# Changing a nanobody against a putative sulfurtransferase

A proline sits between two aspartates in a loop near the end of the target, a putative 3-mercaptopyruvate sulfurtransferase from Actinomycetes. The binder is a 123-residue nanobody. All structures and binding effects here are model predictions, and none comes from an experiment.

Target sequence: MLDAAAAAEVARRGILLDARATERFEGRTEPIDAVAGHIPGARNAPLDEFTGADGRLLDKERLHAYFASKGVFDSAEVGAYCGSGITAARMALALRQIGVTPAVYVGSWSEWITDPDRPVATGAE

Starting nanobody: QVQLQESGGGLVQAGSSLRLACAATGSILSIGNTGWYRQAPGKQRGMVAIINIGGGTNYADSVKGRFTISRDNAKNTVYLQMNSLKPEDTATYYCHARIRGPEPPPDVYESYWGQGTQVTVSS

Predicted complex (target, then binder):
């Protein structure tokens, strides 16, 4: 598990994935948390992009291609977070299907924003 | 050089209203999440109200229904309307904003604080 400082380090040195909806990641809307945006350096991998219409994970081949496109195989250090931790656990299960064990920032976005001195990014990157 | 300047504090009686303003000046490309925090003597600084980029607001439970945060984007100014003030609202009120300046890295908003304005509510 990651704390906020360790999540920031994964974002700099490795691949940190944000499982929240793209509009929340980009800072265009934020219906749940007080602060809009994402952890600087994170990449967006929303739940509905690695699950099918029935809510099940995509098959192994499609998961591999999807997470390869997110850079997951470019680093030994992979992390995951979401709004409050639940969706990140589903992403961790998806990554395990393709041989990747991510570190999870359980506090996620809701904890990141509790410290007003932590930086925030917006937009696709 | 980004600066946040608070105004509108003072000494008032319980039940009164005050309006705080916070103006952002300097080398600013954009202003993100902004808000108000307060600190009473011997207490930790706590969140009062936040307004995010999309206009969504969040309030501490102790001020809900009495305080309203708003923003004037043309003036780079955020306001806190404080109604029905109570002695427990006595504190130094600090403006906070996440601001993106002209320096790298791009798309990252850094934290800035004002110097604070005193609000004192007598019984």
């Amino acid at each position: 598990m990651l704390d906020a400082a360790a999540a920031a380090e994964v974002a700099r040195r490795g691949i940190l994935l944000d499982a929240r909806a793209t509009e929340r990641f980009e800072g265009r809307t934020e219906p749940i948390d007080a602060v809009a945006g994402h952890i600087p350096g994170a990449r967006n991998a929303p739940l509905d992009e690695f699950t099918g219409a029935d809510g099940r994970l995509l098959d192994k081949e499609r998961l591999h291609a999807y997470f390869a496109s997110k850079g997951v195989f470019d680093s030994a250090e992979v992390g995951a977070y979401c709004g409050s931790g639940i969706t990140a656990a589903r992403m961790a299960l998806a990554l395990r299907q393709i041989g990747v064990t991510p570190a999870v920032y359980v506090g996620s976005w809701s904890e990141w924003i509790t410290d007003p001195d932590r930086p925030v990014a917006t937009g696709a990157e | 050089q980004v600066q946040l300047q608070e105004s509108g504090g003072g000494l008032v009686q319980a039940g009164s209203s005050l309006r705080l303003a916070c103006a952002a000046t300097g080398s600013i490309l954009s202003i993100g999440n902004t808000g108000w925090y307060r600190q009473a003597p011997g207490k930790q600084r706590g969140m009062v109200a936040i307004i995010n980029i999309g206009g969504g607001t969040n309030y501490a439970d102790s001020v809900k229904g009495r305080f309203t945060i708003s923003r004037d984007n043309a003036k780079n100014t955020v306001y806190l309307q404080m109604n029905s003030l109570k002695p427990e609202d006595t504190a130094t009120y600090y403006c906070h904003a996440r601001i993106r300046g002209p320096e790298p890295p791009p798309d990252v908003y850094e934290s800035y604080w004002g110097q604070g304005t005193q609000v004192t509510v007598s019984s």

Numbering is sequential along each chain and follows no antibody scheme. That proline is the target's P116, and the binder's Y37, H96, R98 and W113 gather around it. All changes are to the binder, and each variant is built on the current lead, initially the starting nanobody.

## S111L

Q: Assume S111L is introduced. Is binding predicted to drop?

A: Yes, sharply. The binder's S111, in CDR3, hydrogen-bonds to the target's D117 and the backbone of P116. Leucine is bulkier and has no hydroxyl, and the model cannot place this variant reliably.

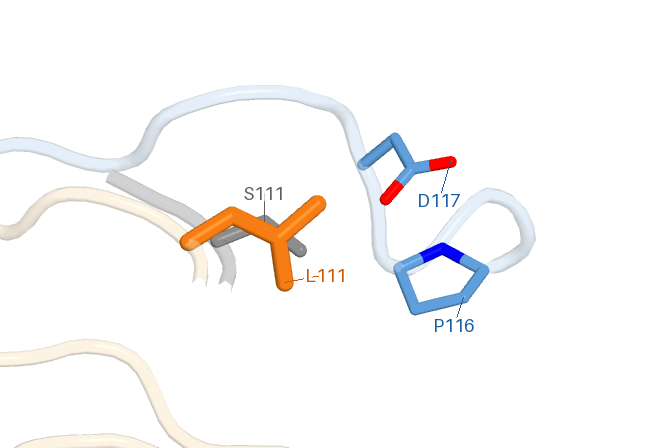
S111L overlaid on the earlier pose near target P116 and D117, with the old side chain gray, the new one orange and the target's residues blue. Dashes in these pictures mark polar contacts in a single prediction; the discussion ignores those that don't recur across predictions.

## N33R/R98N/V108L/S111D

Q: I need a binder at least as good as the current lead. Is N33R/R98N/V108L/S111D predicted to clear that bar?

A: No, it falls far short, with no dependable pose. In the lead, CDR1's N33 meets target V35 and A36. In CDR3, R98 bonds to the backbone of target D115, P116 and R118, and V108 rests on target P40. The aspartate at 111 might repel target D117, but no single change can be blamed.

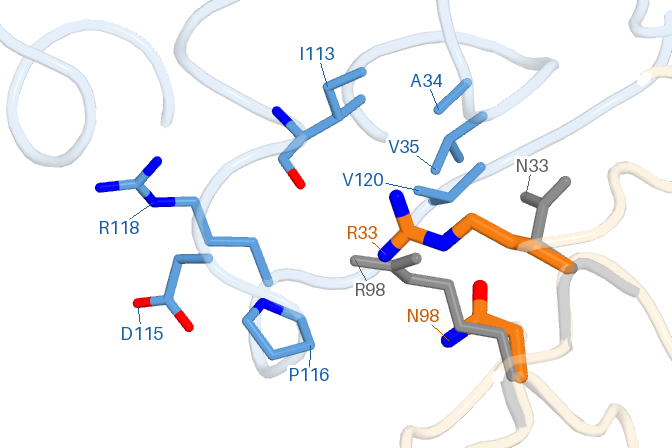
N33R and R98N overlaid on the earlier pose near target V35, D115, P116 and R118.

## S111Y

Q: In the model, does S111Y tighten or loosen the complex?

A: It loosens it greatly, leaving the pose uncertain. Tyrosine has a hydroxyl, as serine does, but carries it on a large ring that probably does not fit beside target P116 and D117.

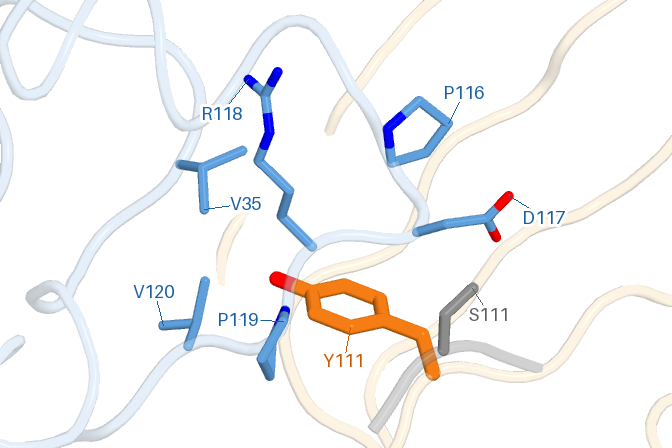
S111Y overlaid on the earlier pose near target P116, D117 and R118.

## N33A

Q: Does N33A weaken predicted binding?

A: No, it strengthens it greatly, and the variant becomes the lead. Alanine keeps the contact with target V35 but gives up the hydrogen bond to the backbone of A36. The binder's N52, in CDR2, now bonds to the backbone of target A34 and A36. A methyl group may suit the nonpolar valine while letting CDR2 settle closer.

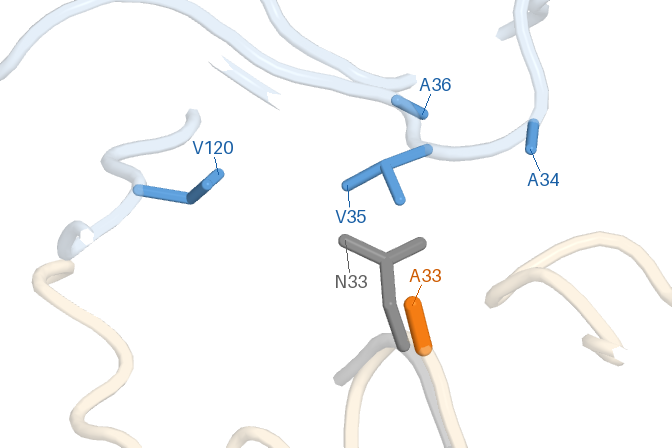
N33A beside target A34, V35 and A36.

## D107E/Y109Q

Q: How would D107E/Y109Q change the modelled interaction?

A: It would weaken it severely, and no reliable pose emerges. These CDR3 residues pair backbone to backbone with the target, D107 with T122 and Y109 with V120, and Y109 also lies against T122. Losing the ring may unsettle that pairing, though the two changes are not tested separately.

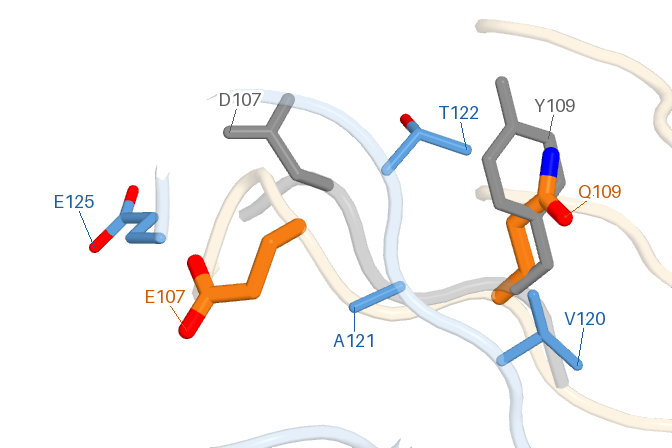
D107E/Y109Q overlaid on the earlier pose near target V120 and T122.

## G32N

Q: Assume G32N is introduced. Is binding predicted to drop?

A: No, it is predicted to rise, giving a new lead. This CDR1 glycine has no lasting contact with the target, whereas asparagine hydrogen-bonds to the backbone of target A36. The binder's N52 loses its hold on target A34, V35 and A36, so the new bond may be the more useful anchor.

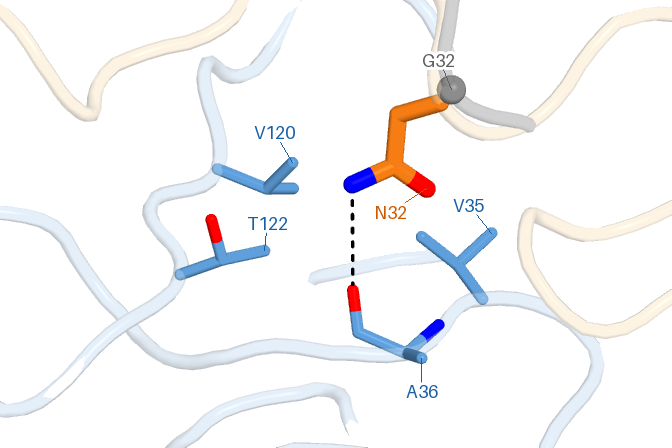
G32N beside target V35 and A36.

## E110M

Q: Is E110M predicted to be at least as good as the current lead?

A: Yes, it roughly matches it, but is not carried forward. The CDR3 glutamate only grazes target P119, while methionine lies against it. That added nonpolar contact brings no clear benefit.

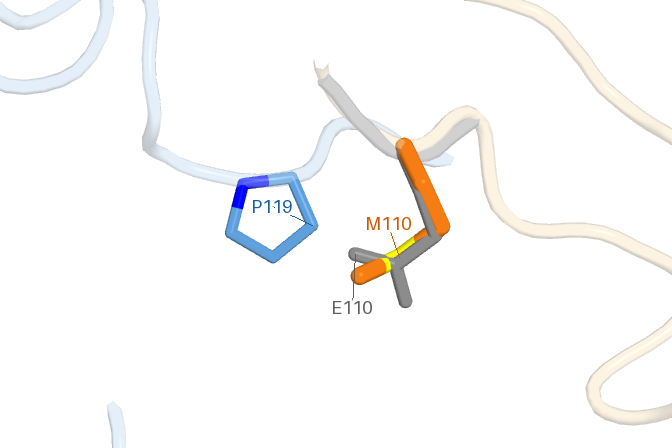
E110M beside target P119.

## N58S

Q: In the model, does N58S tighten or loosen the complex?

A: Neither to any clear degree, so the lead keeps N58. This CDR2 asparagine rests on target A34, which the shorter serine hardly reaches. The contact seems to matter little.

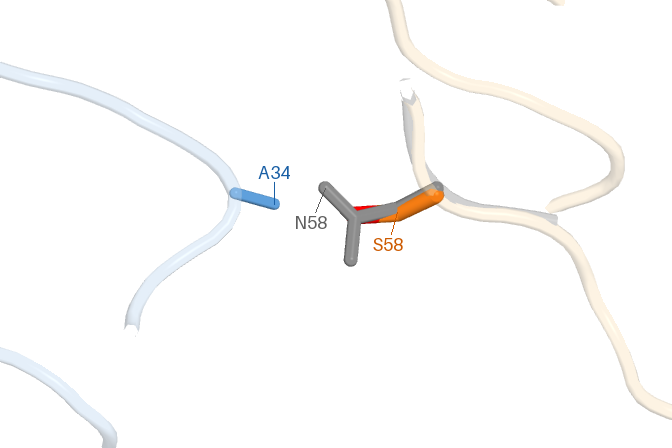
N58S beside target A34.

## D107Y

Q: Does D107Y weaken predicted binding?

A: No, it strengthens it, and the variant takes the lead. The backbone bond to target T122 remains, and the binder's neighbouring P106 gains contact with target E125. Removing a negative charge may let CDR3 approach that glutamate.

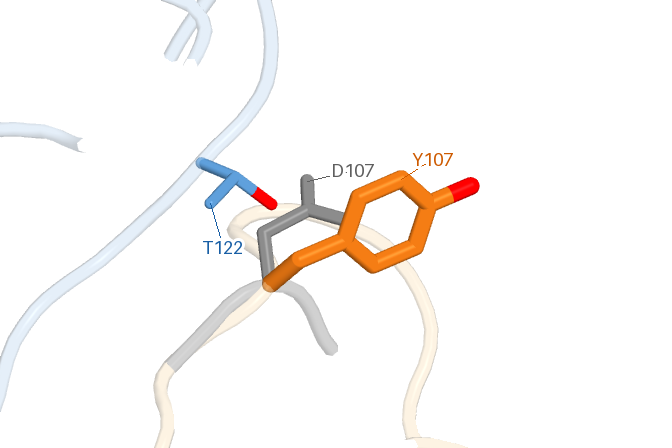
D107Y beside target T122.

## S111R

Q: How would S111R change the modelled interaction?

A: It would weaken it greatly. Arginine might seem a natural partner for target D117, but it bonds only to that residue's backbone, and the binder shifts. New contacts form with target T114 and A34, while the binder's R98 loses its packing against P116, P106 leaves E125, and Y107 loses its bond to T122. Again, size is the likely problem.

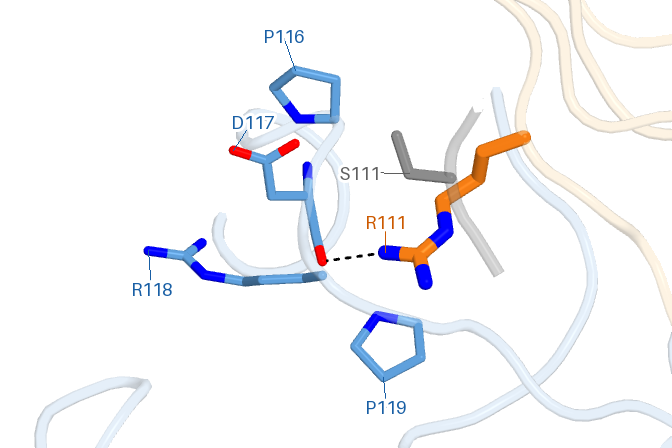
S111R beside target P116, D117 and R118.

## N52Q/I53S

Q: Assume N52Q/I53S is introduced. Is binding predicted to drop?

A: No, it is predicted to rise, and both CDR2 changes join the lead. The old residues only brush the target. The longer Q52 hydrogen-bonds to the backbone of target E30, D33 and A34, while S53 makes no lasting contact. The binder's I50 gains contact with target A34, and A33 loses its contact with V35. Glutamine's reach is a plausible cause, but its effect is not isolated.

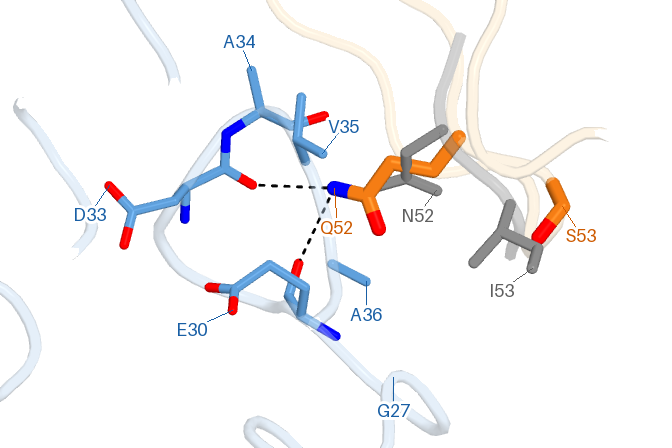
N52Q/I53S beside target E30, D33, A34 and A36.

## G56N

Q: I need to match the current lead or better. Is G56N predicted to do so?

A: Yes, it comes out about level, and the lead stays. Unlike the CDR2 glycine, asparagine bonds to the backbone of target E30, and the binder's R45 gains a salt bridge to target D117. The contacts do not explain why no gain follows.

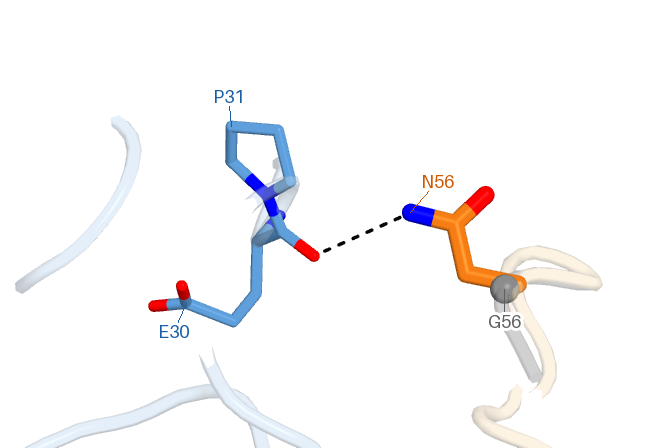
G56N beside target E30 and P31.

## Q52Y

Q: In the model, does Q52Y tighten or loosen the complex?

A: It loosens it drastically, and the binder has no trustworthy placement. Glutamine's slim amide bonds to the backbone of target E30, D33 and A34. A rigid aromatic ring probably cannot fit there or reproduce those bonds.

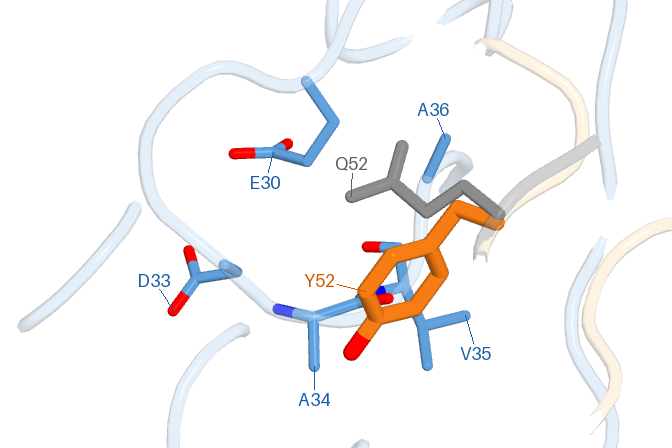
Q52Y overlaid on the earlier pose near target E30, D33 and A34.

## V108I

Q: Does V108I weaken predicted binding?

A: No, it looks unaffected, and the lead keeps valine. Isoleucine preserves this CDR3 position's contact with target P40 and also reaches A121. Either branched side chain seems adequate.

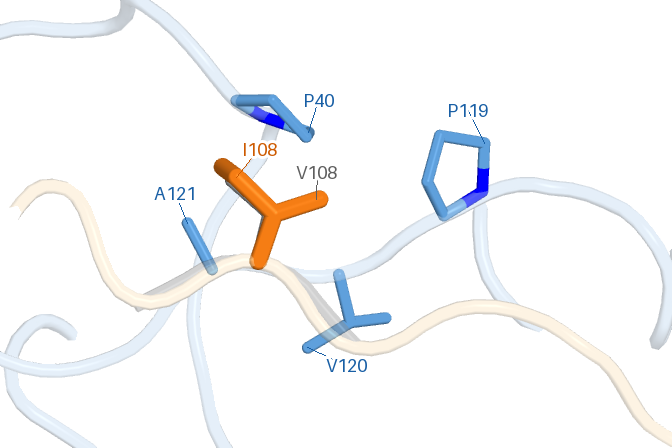
V108I beside target P40 and A121.

## L29S/R98Y/V108I/S111G

Q: How would L29S/R98Y/V108I/S111G change the modelled interaction?

A: It would strengthen it, and all four changes enter the lead. Y98 gives up arginine's bonds to the backbone of target D115, P116 and R118, and lies against the nonpolar V35 and V120. G111 loses serine's bonds and only skims target P116, suggesting that smallness matters more there than the hydroxyl.

The binder's I108 stays on target P40, Y107 gains packing against T122, and CDR1 position 29 has no steady contact either way. V108I alone is neutral, and the other changes cannot be credited individually.

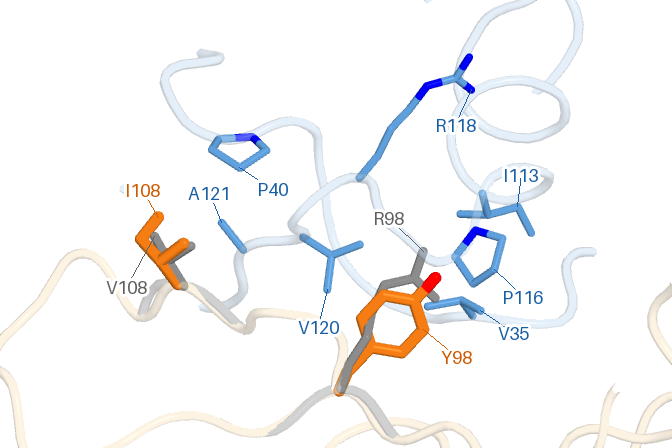
R98Y and V108I beside target V35, P40, P116 and V120.

## A33P

Q: Assume A33P is introduced. Is binding predicted to drop?

A: Yes, so alanine stays. Proline still touches target V35, and the binder's Y98 gains backbone bonds to target P116 and R118. However, the binder's N32 loses its bond to A36, and Q52 its packing against E30. Proline's rigid ring may distort CDR1.

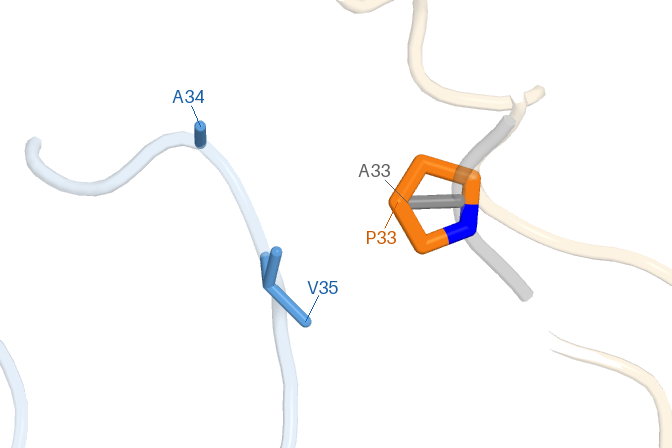
A33P beside target A34 and V35.

## The resulting design

The best design carries L29S/G32N/N33A/N52Q/I53S/R98Y/D107Y/V108I/S111G. It is predicted to bind far better than the start, and its interface is modelled with confidence.

Final nanobody: QVQLQESGGGLVQAGSSLRLACAATGSISSINATGWYRQAPGKQRGMVAIIQSGGGTNYADSVKGRFTISRDNAKNTVYLQMNSLKPEDTATYYCHAYIRGPEPPPYIYEGYWGQGTQVTVSS

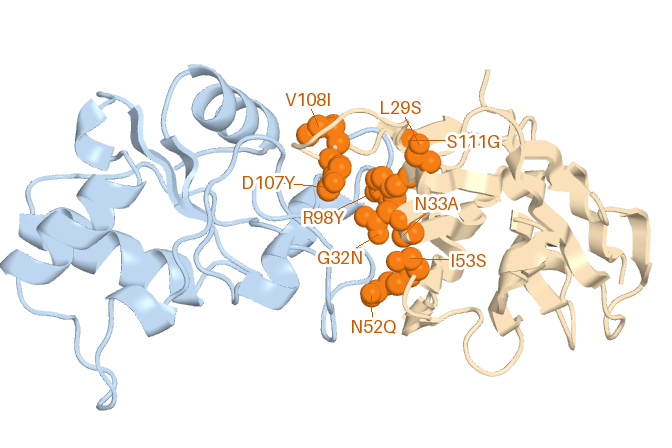
The whole final complex, with the target pale blue, the binder pale orange and side chains that differ from the start as orange spheres.

## What the predictions favor

The site is mostly loops, and the predictions favor bonds to its exposed backbone combined with nonpolar packing. Along target E30 to A36, that means amides at binder positions 32 and 52, with a small alanine at 33 against V35. The binder's Y37, H96 and W113 surround target P116 throughout, though they are never varied. In CDR3, the best design lays Y98 across target V35 and V120, puts a branched side chain at 108 on P40, and pairs the backbones of Y107 and Y109 with T122 and V120.

The predictions argue for keeping binder position 111 small, as serine or glycine, and against leucine, tyrosine or arginine there. They also disfavor tyrosine at 52, proline at 33 and the D107E/Y109Q pair. Extra contacts from positions 56, 108 and 110 bring no clear predicted gain by themselves.